Side-chain edits in a nanobody against a PemK/MazF family toxin

The nanobody covered a surface made mostly of loops and strands on a type II toxin-antitoxin system PemK/MazF family toxin from Bacteroidota. This surface took in the toxin's N-terminus, a long loop and a hydrophobic patch bordered by basic side chains. All structures and binding outcomes described here were computed, and none was measured.

Toxin sequence: MASTIYKKWDIVLVDLNPTKGSEISKVRPCLVVSPNSVNTYMNTIVVVPFTSKPKGFPFRISTKHKGIAGELCFDHIKSIDKSRIVKTDGAIEKPLRTTINNLLFEFFNE

Starting nanobody: EVQLVESGGGVVQPGGSLRLSCAASGFLLSDDYSYWYRQAAGIERELIARIDPRGGTDYVDSVKGRFTISRDNSENTMYLQMNSLRAEDTGLYYCAKLTVTPGGDYFLIWGQGTLVTVSS

The predicted pose of the binder on its target:
Amino acid sequence: MASTIYKKWDIVLVDLNPTKGSEISKVRPCLVVSPNSVNTYMNTIVVVPFTSKPKGFPFRISTKHKGIAGELCFDHIKSIDKSRIVKTDGAIEKPLRTTINNLLFEFFNE
Amino acid sequence: EVQLVESGGGVVQPGGSLRLSCAASGFLLSDDYSYWYRQAAGIERELIARIDPRGGTDYVDSVKGRFTISRDNSENTMYLQMNSLRAEDTGLYYCAKLTVTPGGDYFLIWGQGTLVTVSS
């Protein structure tokens, strides 16, 4: 949205079923991990979806609406168009950010 | 039975105007955020406009200043006034409602869509 700026560490609700005018499409919470220079000026942002499938990552994240536990799925990191973002749903807590950055680095570093 | 029914689509020349309607049943539009989306052929659906319970609005850059979302609570109907239409505005237009299950899963519920064609 024009007045909405998405920032690294925001949790955004993303429409995962974009291709047809079905009556219902699933929306998934995602963590914004792209830098703010990308988030401000590009049409796409990079996100890590929340998922129930364990990948050995050590933490769970509650959403601010329901307090429901979820797990970040780093192997499903993806670029999404901002138009798929329904709304911002809070931000990940500051104590987790260093842990997440370290996990992102480890995931891509051999 | 939550239902959304779009209407008002049609064929219009560049620079023209259309007003789309979204009739809601099974819930009140004023209780939460409501959305307009559009989908061009071969492209993913994009969110273009949003209205909150207090009537606050927001738009994507490509339609800002040309489109106006509004809501009539007495008719439980939302509108999209589209002015200065361009060829790239051609597509199916959907109204949508975000919903949450008791289990905390999020979904968008859509109408069937109304077709807008901008052509000379």

Numbering is sequential along each chain, with no antibody scheme applied. At the start, Tyr106 and Leu108 in CDR3 and framework Trp110 paired their backbones with toxin Val27, Ser25 and Glu23, respectively. Nanobody Tyr35 rested on toxin Val86, and CDR2 met the toxin's N-terminus. Each trial edited the best nanobody so far, called the parent sequence, and was compared with it.

Trial 1, R50K/F107S, left predicted binding about the same. Lys50 kept the arginine's contact with toxin Met1 but lost its hydrogen bond to Thr4. Ser107 only grazed the loop where the phenylalanine had lain against toxin Ile24 and Lys26. Neither original side chain seemed essential at this stage, and the parent sequence stayed unchanged.

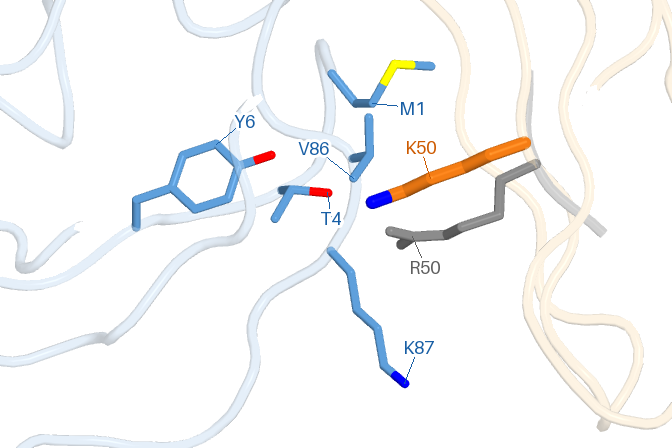
R50K is shown with the old side chain in gray, the new one in orange, and toxin Met1, Thr4, Tyr6, Val86 and Lys87 in blue. Here and below, any dashes link polar atoms that lie close in one sampled model; the text goes by what most predictions agree on, which may be fewer bonds.

In trial 2, Y35N/D58N was strongly disfavored by the calculation. Tyr35 had covered toxin Val86, while Asp58 had hydrogen-bonded to toxin Ser3 and Thr4. The variant could not be placed reliably. Replacing an aromatic ring with a small amide may have cost hydrophobic contact, but the edits were not tested separately.

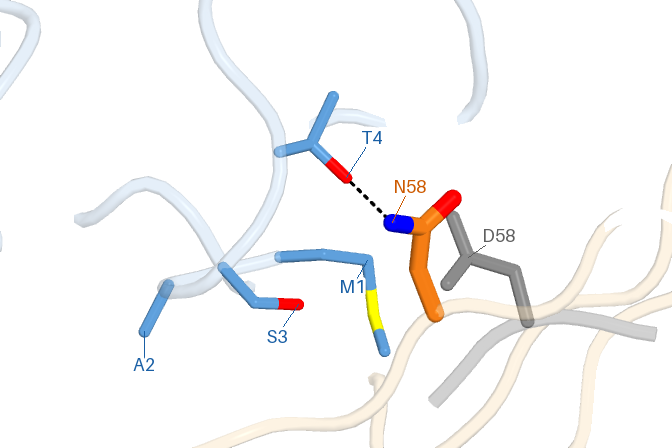
D58N is shown beside toxin Met1, Ala2, Ser3 and Thr4.

In trial 3, Y33D/D58V was predicted to improve binding. Tyr33 had made no steady contact, whereas Asp33 formed a salt bridge with toxin Lys87. Val58 gave up the hydrogen bonds to toxin Ser3 and Thr4 but stayed against Met1, a suitable neighbor for a nonpolar side chain. The new charge pair plausibly outweighed the lost bonds, and both edits entered the parent sequence.

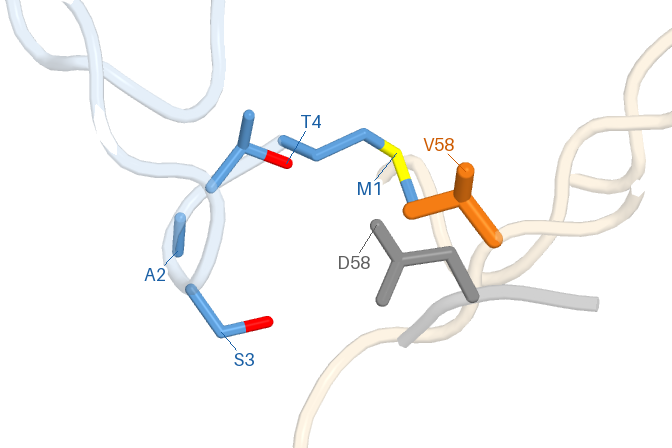
D58V is shown with toxin residues Met1 through Thr4.

Trial 4 introduced G55A/T99V, which the calculation favored. Neither position touched the toxin steadily before or after, so the contacts did not explain the gain. Alanine restricts the backbone more than glycine and valine suits extended conformations, so an effect on loop shape was possible. Both edits were carried forward.

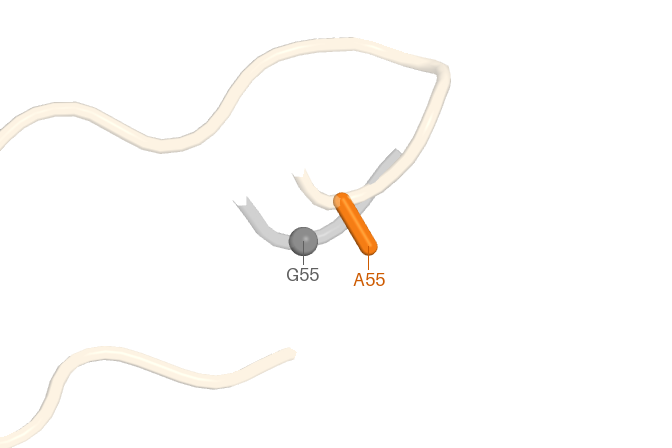
G55A is shown with no toxin residue close enough to be drawn.

Y35M/L108F, in trial 5, was predicted to impair binding severely. In the parent sequence, Tyr35 now both touched toxin Val86 and hydrogen-bonded to its backbone, while Leu108 sat against toxin Val27. No dependable pose emerged for the variant. Methionine lacks the tyrosine hydroxyl and phenylalanine is bulkier than leucine, so either could have spoiled the fit.

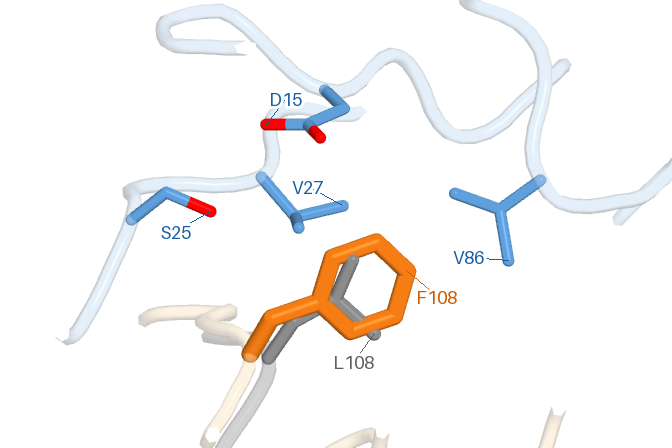
L108F is shown among toxin Asp15, Ser25, Val27 and Val86.

Trial 6 made the edits D33E/Y59W, and the calculation heavily disfavored them. Glu33 kept the salt bridge to toxin Lys87 without the aspartate's close packing, and Trp59, like the tyrosine, hardly reached toxin Met1. Nanobody Asp32 lost its own bridge to that lysine, and Tyr35 and Arg50 lost their hydrogen bonds to the toxin's Val86 backbone. Keeping the charge was evidently not enough, though either larger side chain might have caused the disturbance.

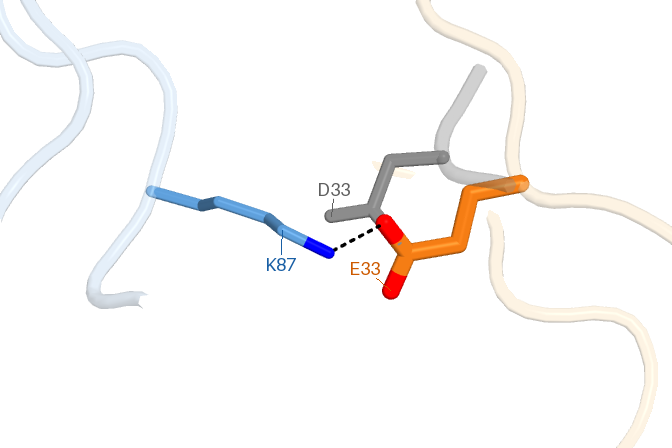
D33E is shown next to toxin Lys87.

For trial 7, Y35F/P102R was predicted to impair binding. Phe35 still covered toxin Val86 but had no hydroxyl to bond with its backbone, and position 102 remained at the fringe of toxin Ile68. Nanobody Asp105 gained a salt bridge to toxin Lys53, while Asp32 and Glu44 lost theirs to toxin Lys87 and Arg84. This suggested a role for the hydroxyl, although removing the proline may also have altered CDR3.

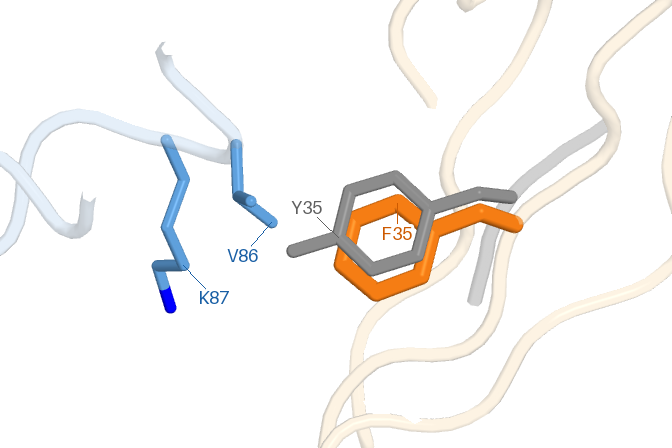
Y35F is shown with toxin Val86 and Lys87.

The edits in trial 8, R50Y/G103K, were strongly disfavored by the calculation. Arg50 had hydrogen-bonded to the backbone of toxin Val86 and lain along Lys87, while Gly103 had only brushed toxin Ser52 and Ile68. With no trustworthy pose for the variant, the loss of the arginine's contacts and the loss of glycine's flexibility both remained possible causes.

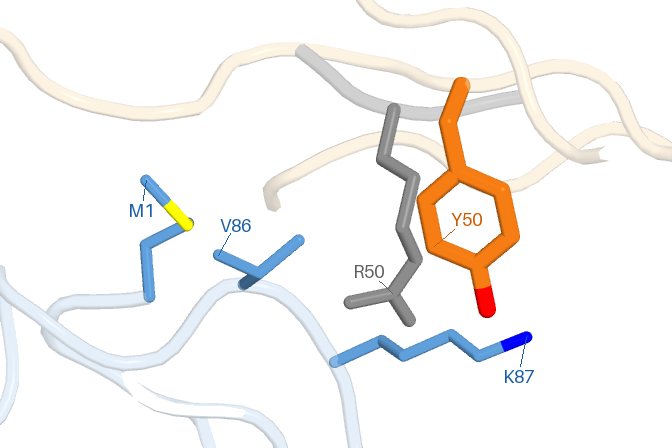
R50Y is shown near toxin Met1, Val86 and Lys87.

Trial 9 tested D33Q/F107Y, which was predicted to impair binding greatly. Gln33 still touched toxin Lys87 but, being neutral, could not form the salt bridge. Tyr107 kept the ring contact with toxin Ile24 and also reached Lys26. Since packing there survived, the missing charge at nanobody position 33 looked the likelier cause.

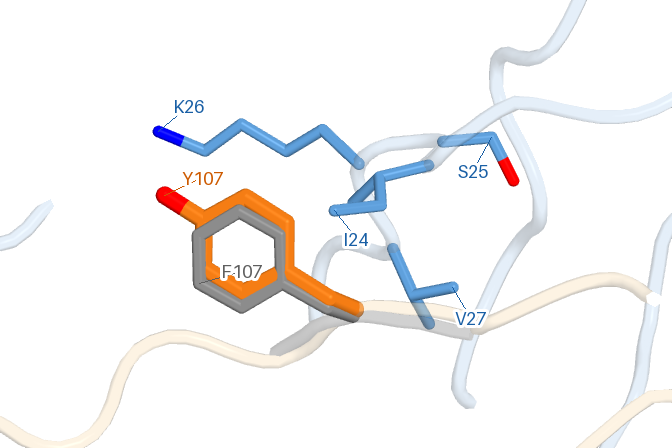
F107Y is shown along toxin Ile24, Ser25, Lys26 and Val27.

With D33G/Y35R in trial 10, the calculation strongly disfavored the design and gave no reliable pose. The edits removed both the acid paired with toxin Lys87 and the ring on toxin Val86. They also put a positive charge near that lysine, which may have turned local attraction into repulsion.

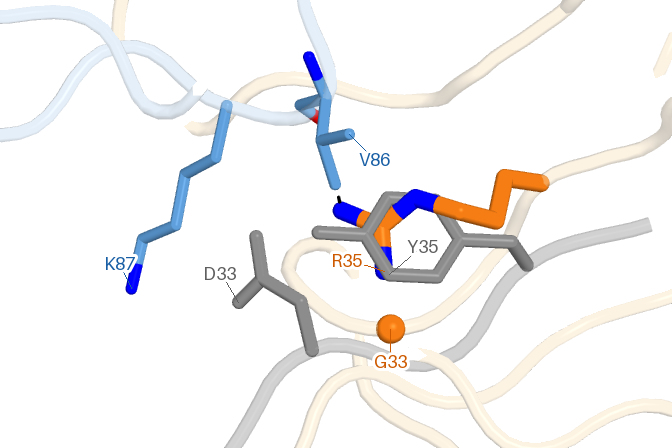
Y35R and D33G are shown beside toxin Val86 and Lys87.

Trial 11, Y106G/L108N, was predicted to impair binding by a wide margin. Tyr106 had nestled among toxin Leu13, Val27 and Pro29, and Leu108 had shared that valine. The variant could not be positioned with confidence. Glycine and asparagine can still make backbone hydrogen bonds, but they offer little of the nonpolar surface that probably held this stretch of CDR3 in place.

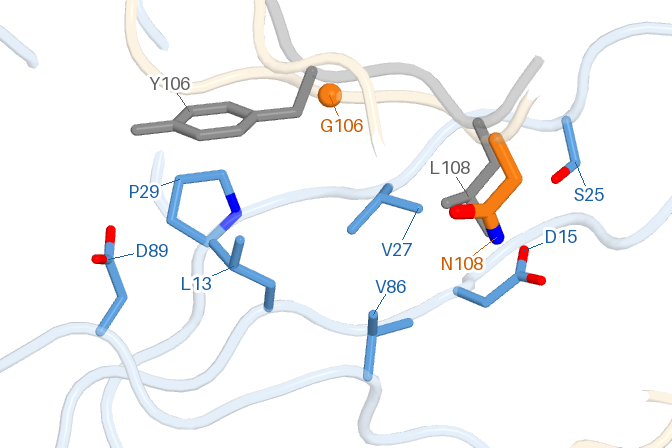
Y106G and L108N are shown with toxin Leu13, Asp15, Ser25, Val27, Pro29, Val86 and Asp89.

In trial 12, D33Y/D105L was heavily disfavored by the calculation. The restored Tyr33 leaned on toxin Lys87 without a salt bridge. Leu105 found no steady partner, whereas the aspartate had paired with toxin Lys26. Each edit thus removed an acid facing a lysine, which was the probable cost.

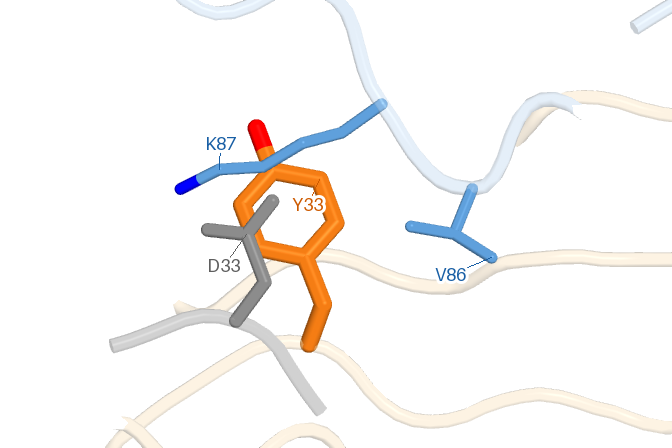
D33Y is shown with toxin Val86 and Lys87.

Y59F/L98D followed in trial 13 and was predicted to impair binding sharply. Tyr59 had scarcely met toxin Met1, but Leu98 had made hydrophobic contact with toxin Leu13. No convincing pose was found. Burying a carboxylate against nonpolar side chains is costly, so L98D was the more plausible culprit.

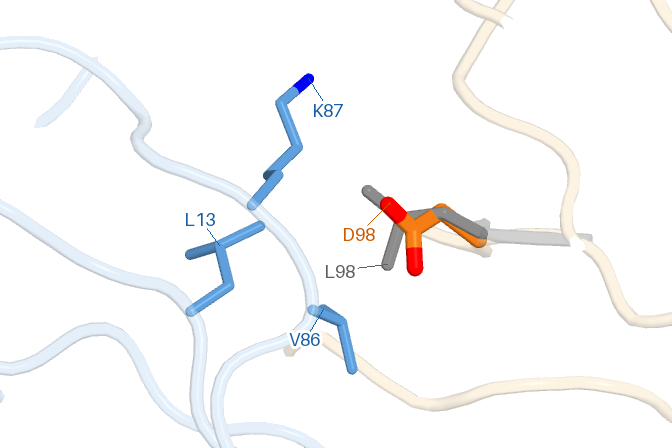
L98D is shown near toxin Leu13, Val86 and Lys87, with the variant laid onto the earlier design's pose.

Y59M/D105E followed in trial 14 and was favored by the calculation. Asp105 had bridged to toxin Lys26, and the longer Glu105 reached both Lys26 and Lys53. Met59 made only glancing contact with toxin Met1 and Ser3, while nanobody Tyr106 gained contact with toxin His65. The extra reach of the acid seemed the best explanation, and both edits joined the parent sequence.

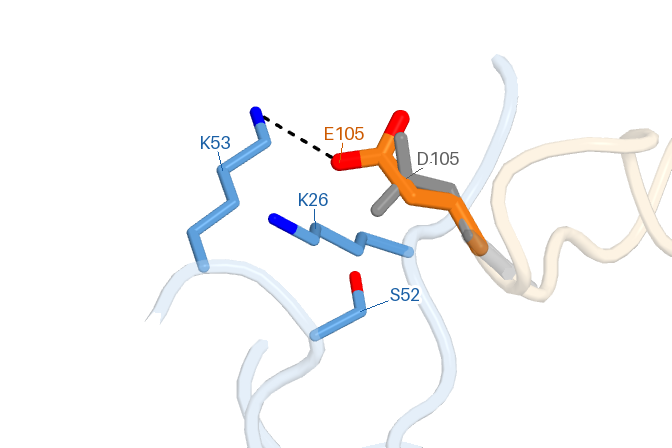
D105E is shown with toxin Lys26, Ser52 and Lys53.

Trial 15 combined L98Y/Y106H, a pair predicted to impair binding severely. Tyr98 kept contact with toxin Leu13 and added Lys87. His106 held on to toxin Val27 and Pro29 but lost the tyrosine's contacts with Leu13 and His65 and its hydrogen bond to Asp89. Nanobody Leu47 and Arg50 also lost contacts with toxin Val86. The smaller ring may have underfilled its site, or Tyr98 may have crowded its neighbors.

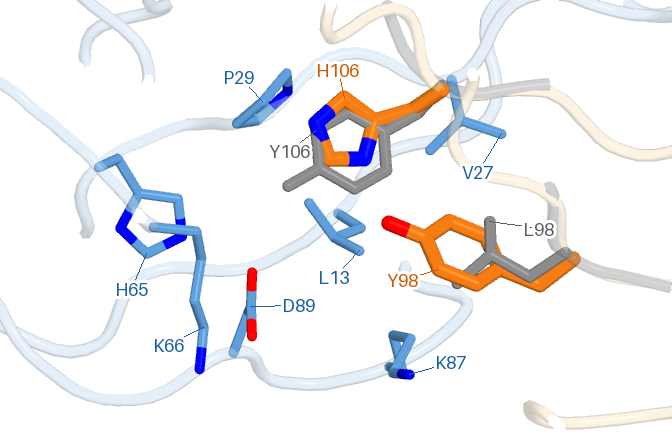
Y106H and L98Y are shown among toxin Leu13, Val27, Pro29, His65, Lys66, Lys87 and Asp89.

In trial 16, Y35I/L108H was strongly disfavored by the calculation. Ile35 lost the hydrogen bond to toxin Val86 and most of the contact with it. His108 preserved the leucine's contacts and added a hydrogen bond to toxin Asp15. That bond apparently could not offset the losses, which extended to framework contacts with toxin Pro18 and Gly21.

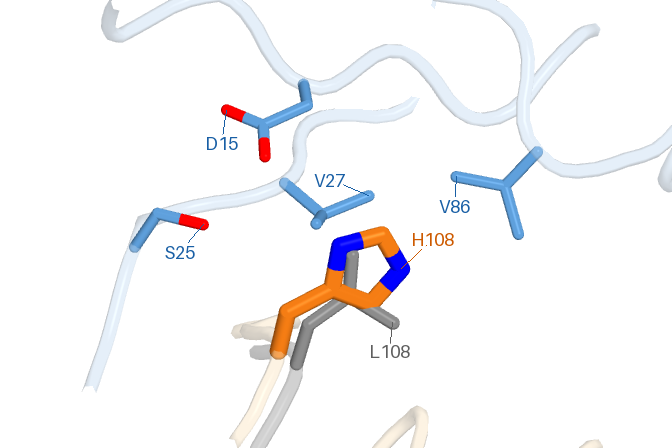
L108H is shown with toxin Asp15, Ser25, Val27 and Val86.

F107P/L108F, in trial 17, was predicted to impair binding greatly. Pro107 gave up the packing against toxin Ile24 and Lys26. Phe108 touched toxin Val27 and Val86 but lost the backbone pairing with Ser25. Serine had been tolerated at nanobody position 107 in trial 1, so distortion by proline or the bulk of Phe108 seemed a better explanation than the missing ring.

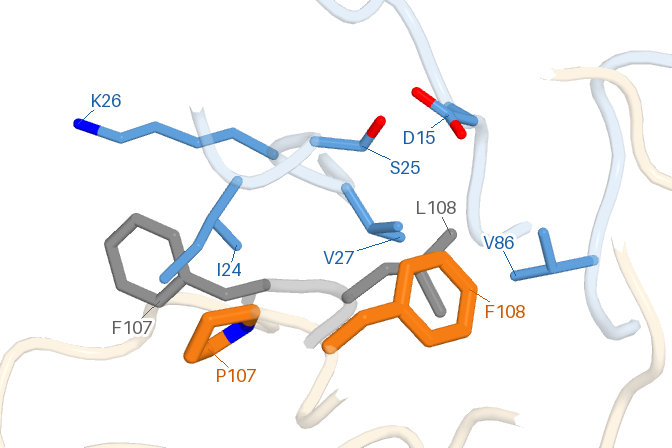
L108F and F107P are shown beside toxin Asp15, Ile24 through Val27, and Val86.

Trial 18 introduced D33V/Y106T, which the calculation heavily disfavored. The nanobody adopted a different pose, in which Val33 only skimmed toxin Leu13 and Val86 and Thr106 had no steady contact. Losing both the salt bridge to toxin Lys87 and the tyrosine's many contacts probably left too little to hold the earlier orientation.

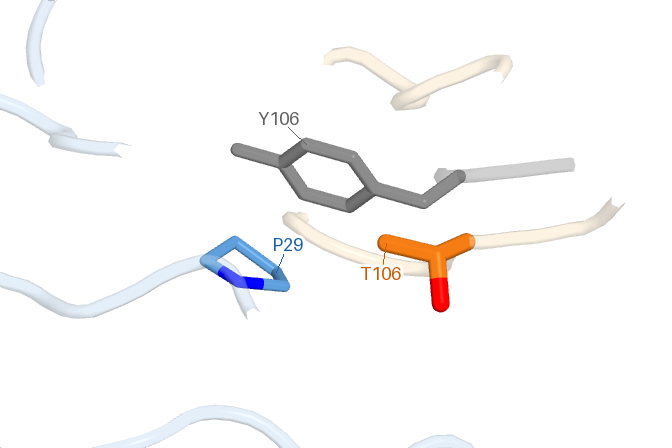
Y106T is shown near toxin Pro29, with the old binder laid onto the new pose.

The best design overall carried Y33D/G55A/D58V/Y59M/T99V/D105E. It was predicted to bind far better than the starting nanobody, and its interface was modelled with confidence.

Final nanobody: EVQLVESGGGVVQPGGSLRLSCAASGFLLSDDDSYWYRQAAGIERELIARIDPRAGTVMVDSVKGRFTISRDNSENTMYLQMNSLRAEDTGLYYCAKLVVTPGGEYFLIWGQGTLVTVSS

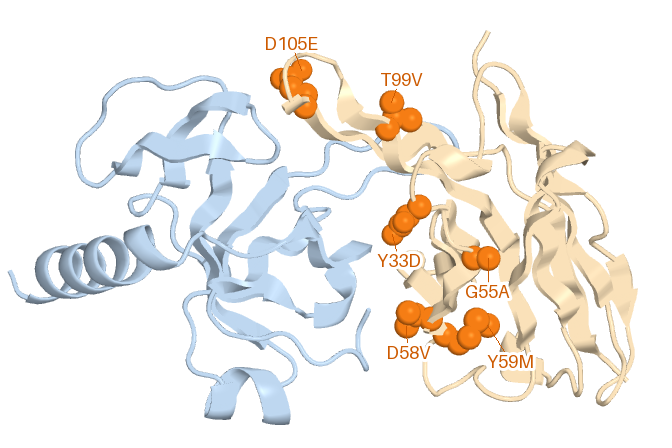
The whole final complex is shown with the toxin in pale blue, the nanobody in pale orange and the side chains that differ from the start as orange spheres.

Because edits came in pairs, the preferences at single positions remained inferences. The predictions favored a hydrophobic center, with nanobody Leu98, Tyr106 and Leu108 covering toxin Leu13, Val27 and Pro29, and CDR3 pairing its backbone with the toxin loop. Tyrosine was preferred at nanobody positions 35 and 106, where it supplied both packing and a hydrogen bond. Around that center the predictions favored acids of suitable length: Asp33, alongside Asp32, facing toxin Lys87, and Glu105 reaching toxin Lys26 and Lys53. Framework Glu44, Arg45, Leu47 and Trp110 also made contacts but were never varied.

The hydrogen bonds from nanobody position 58 to the toxin's N-terminus appeared dispensable. The changes to avoid, as far as the predictions went, were replacing the nanobody's Asp33, Tyr35 or Tyr106, putting a charged or bulkier residue at 98, putting a polar or aromatic residue at 108, and introducing proline into the stretch of CDR3 that paired with the toxin backbone.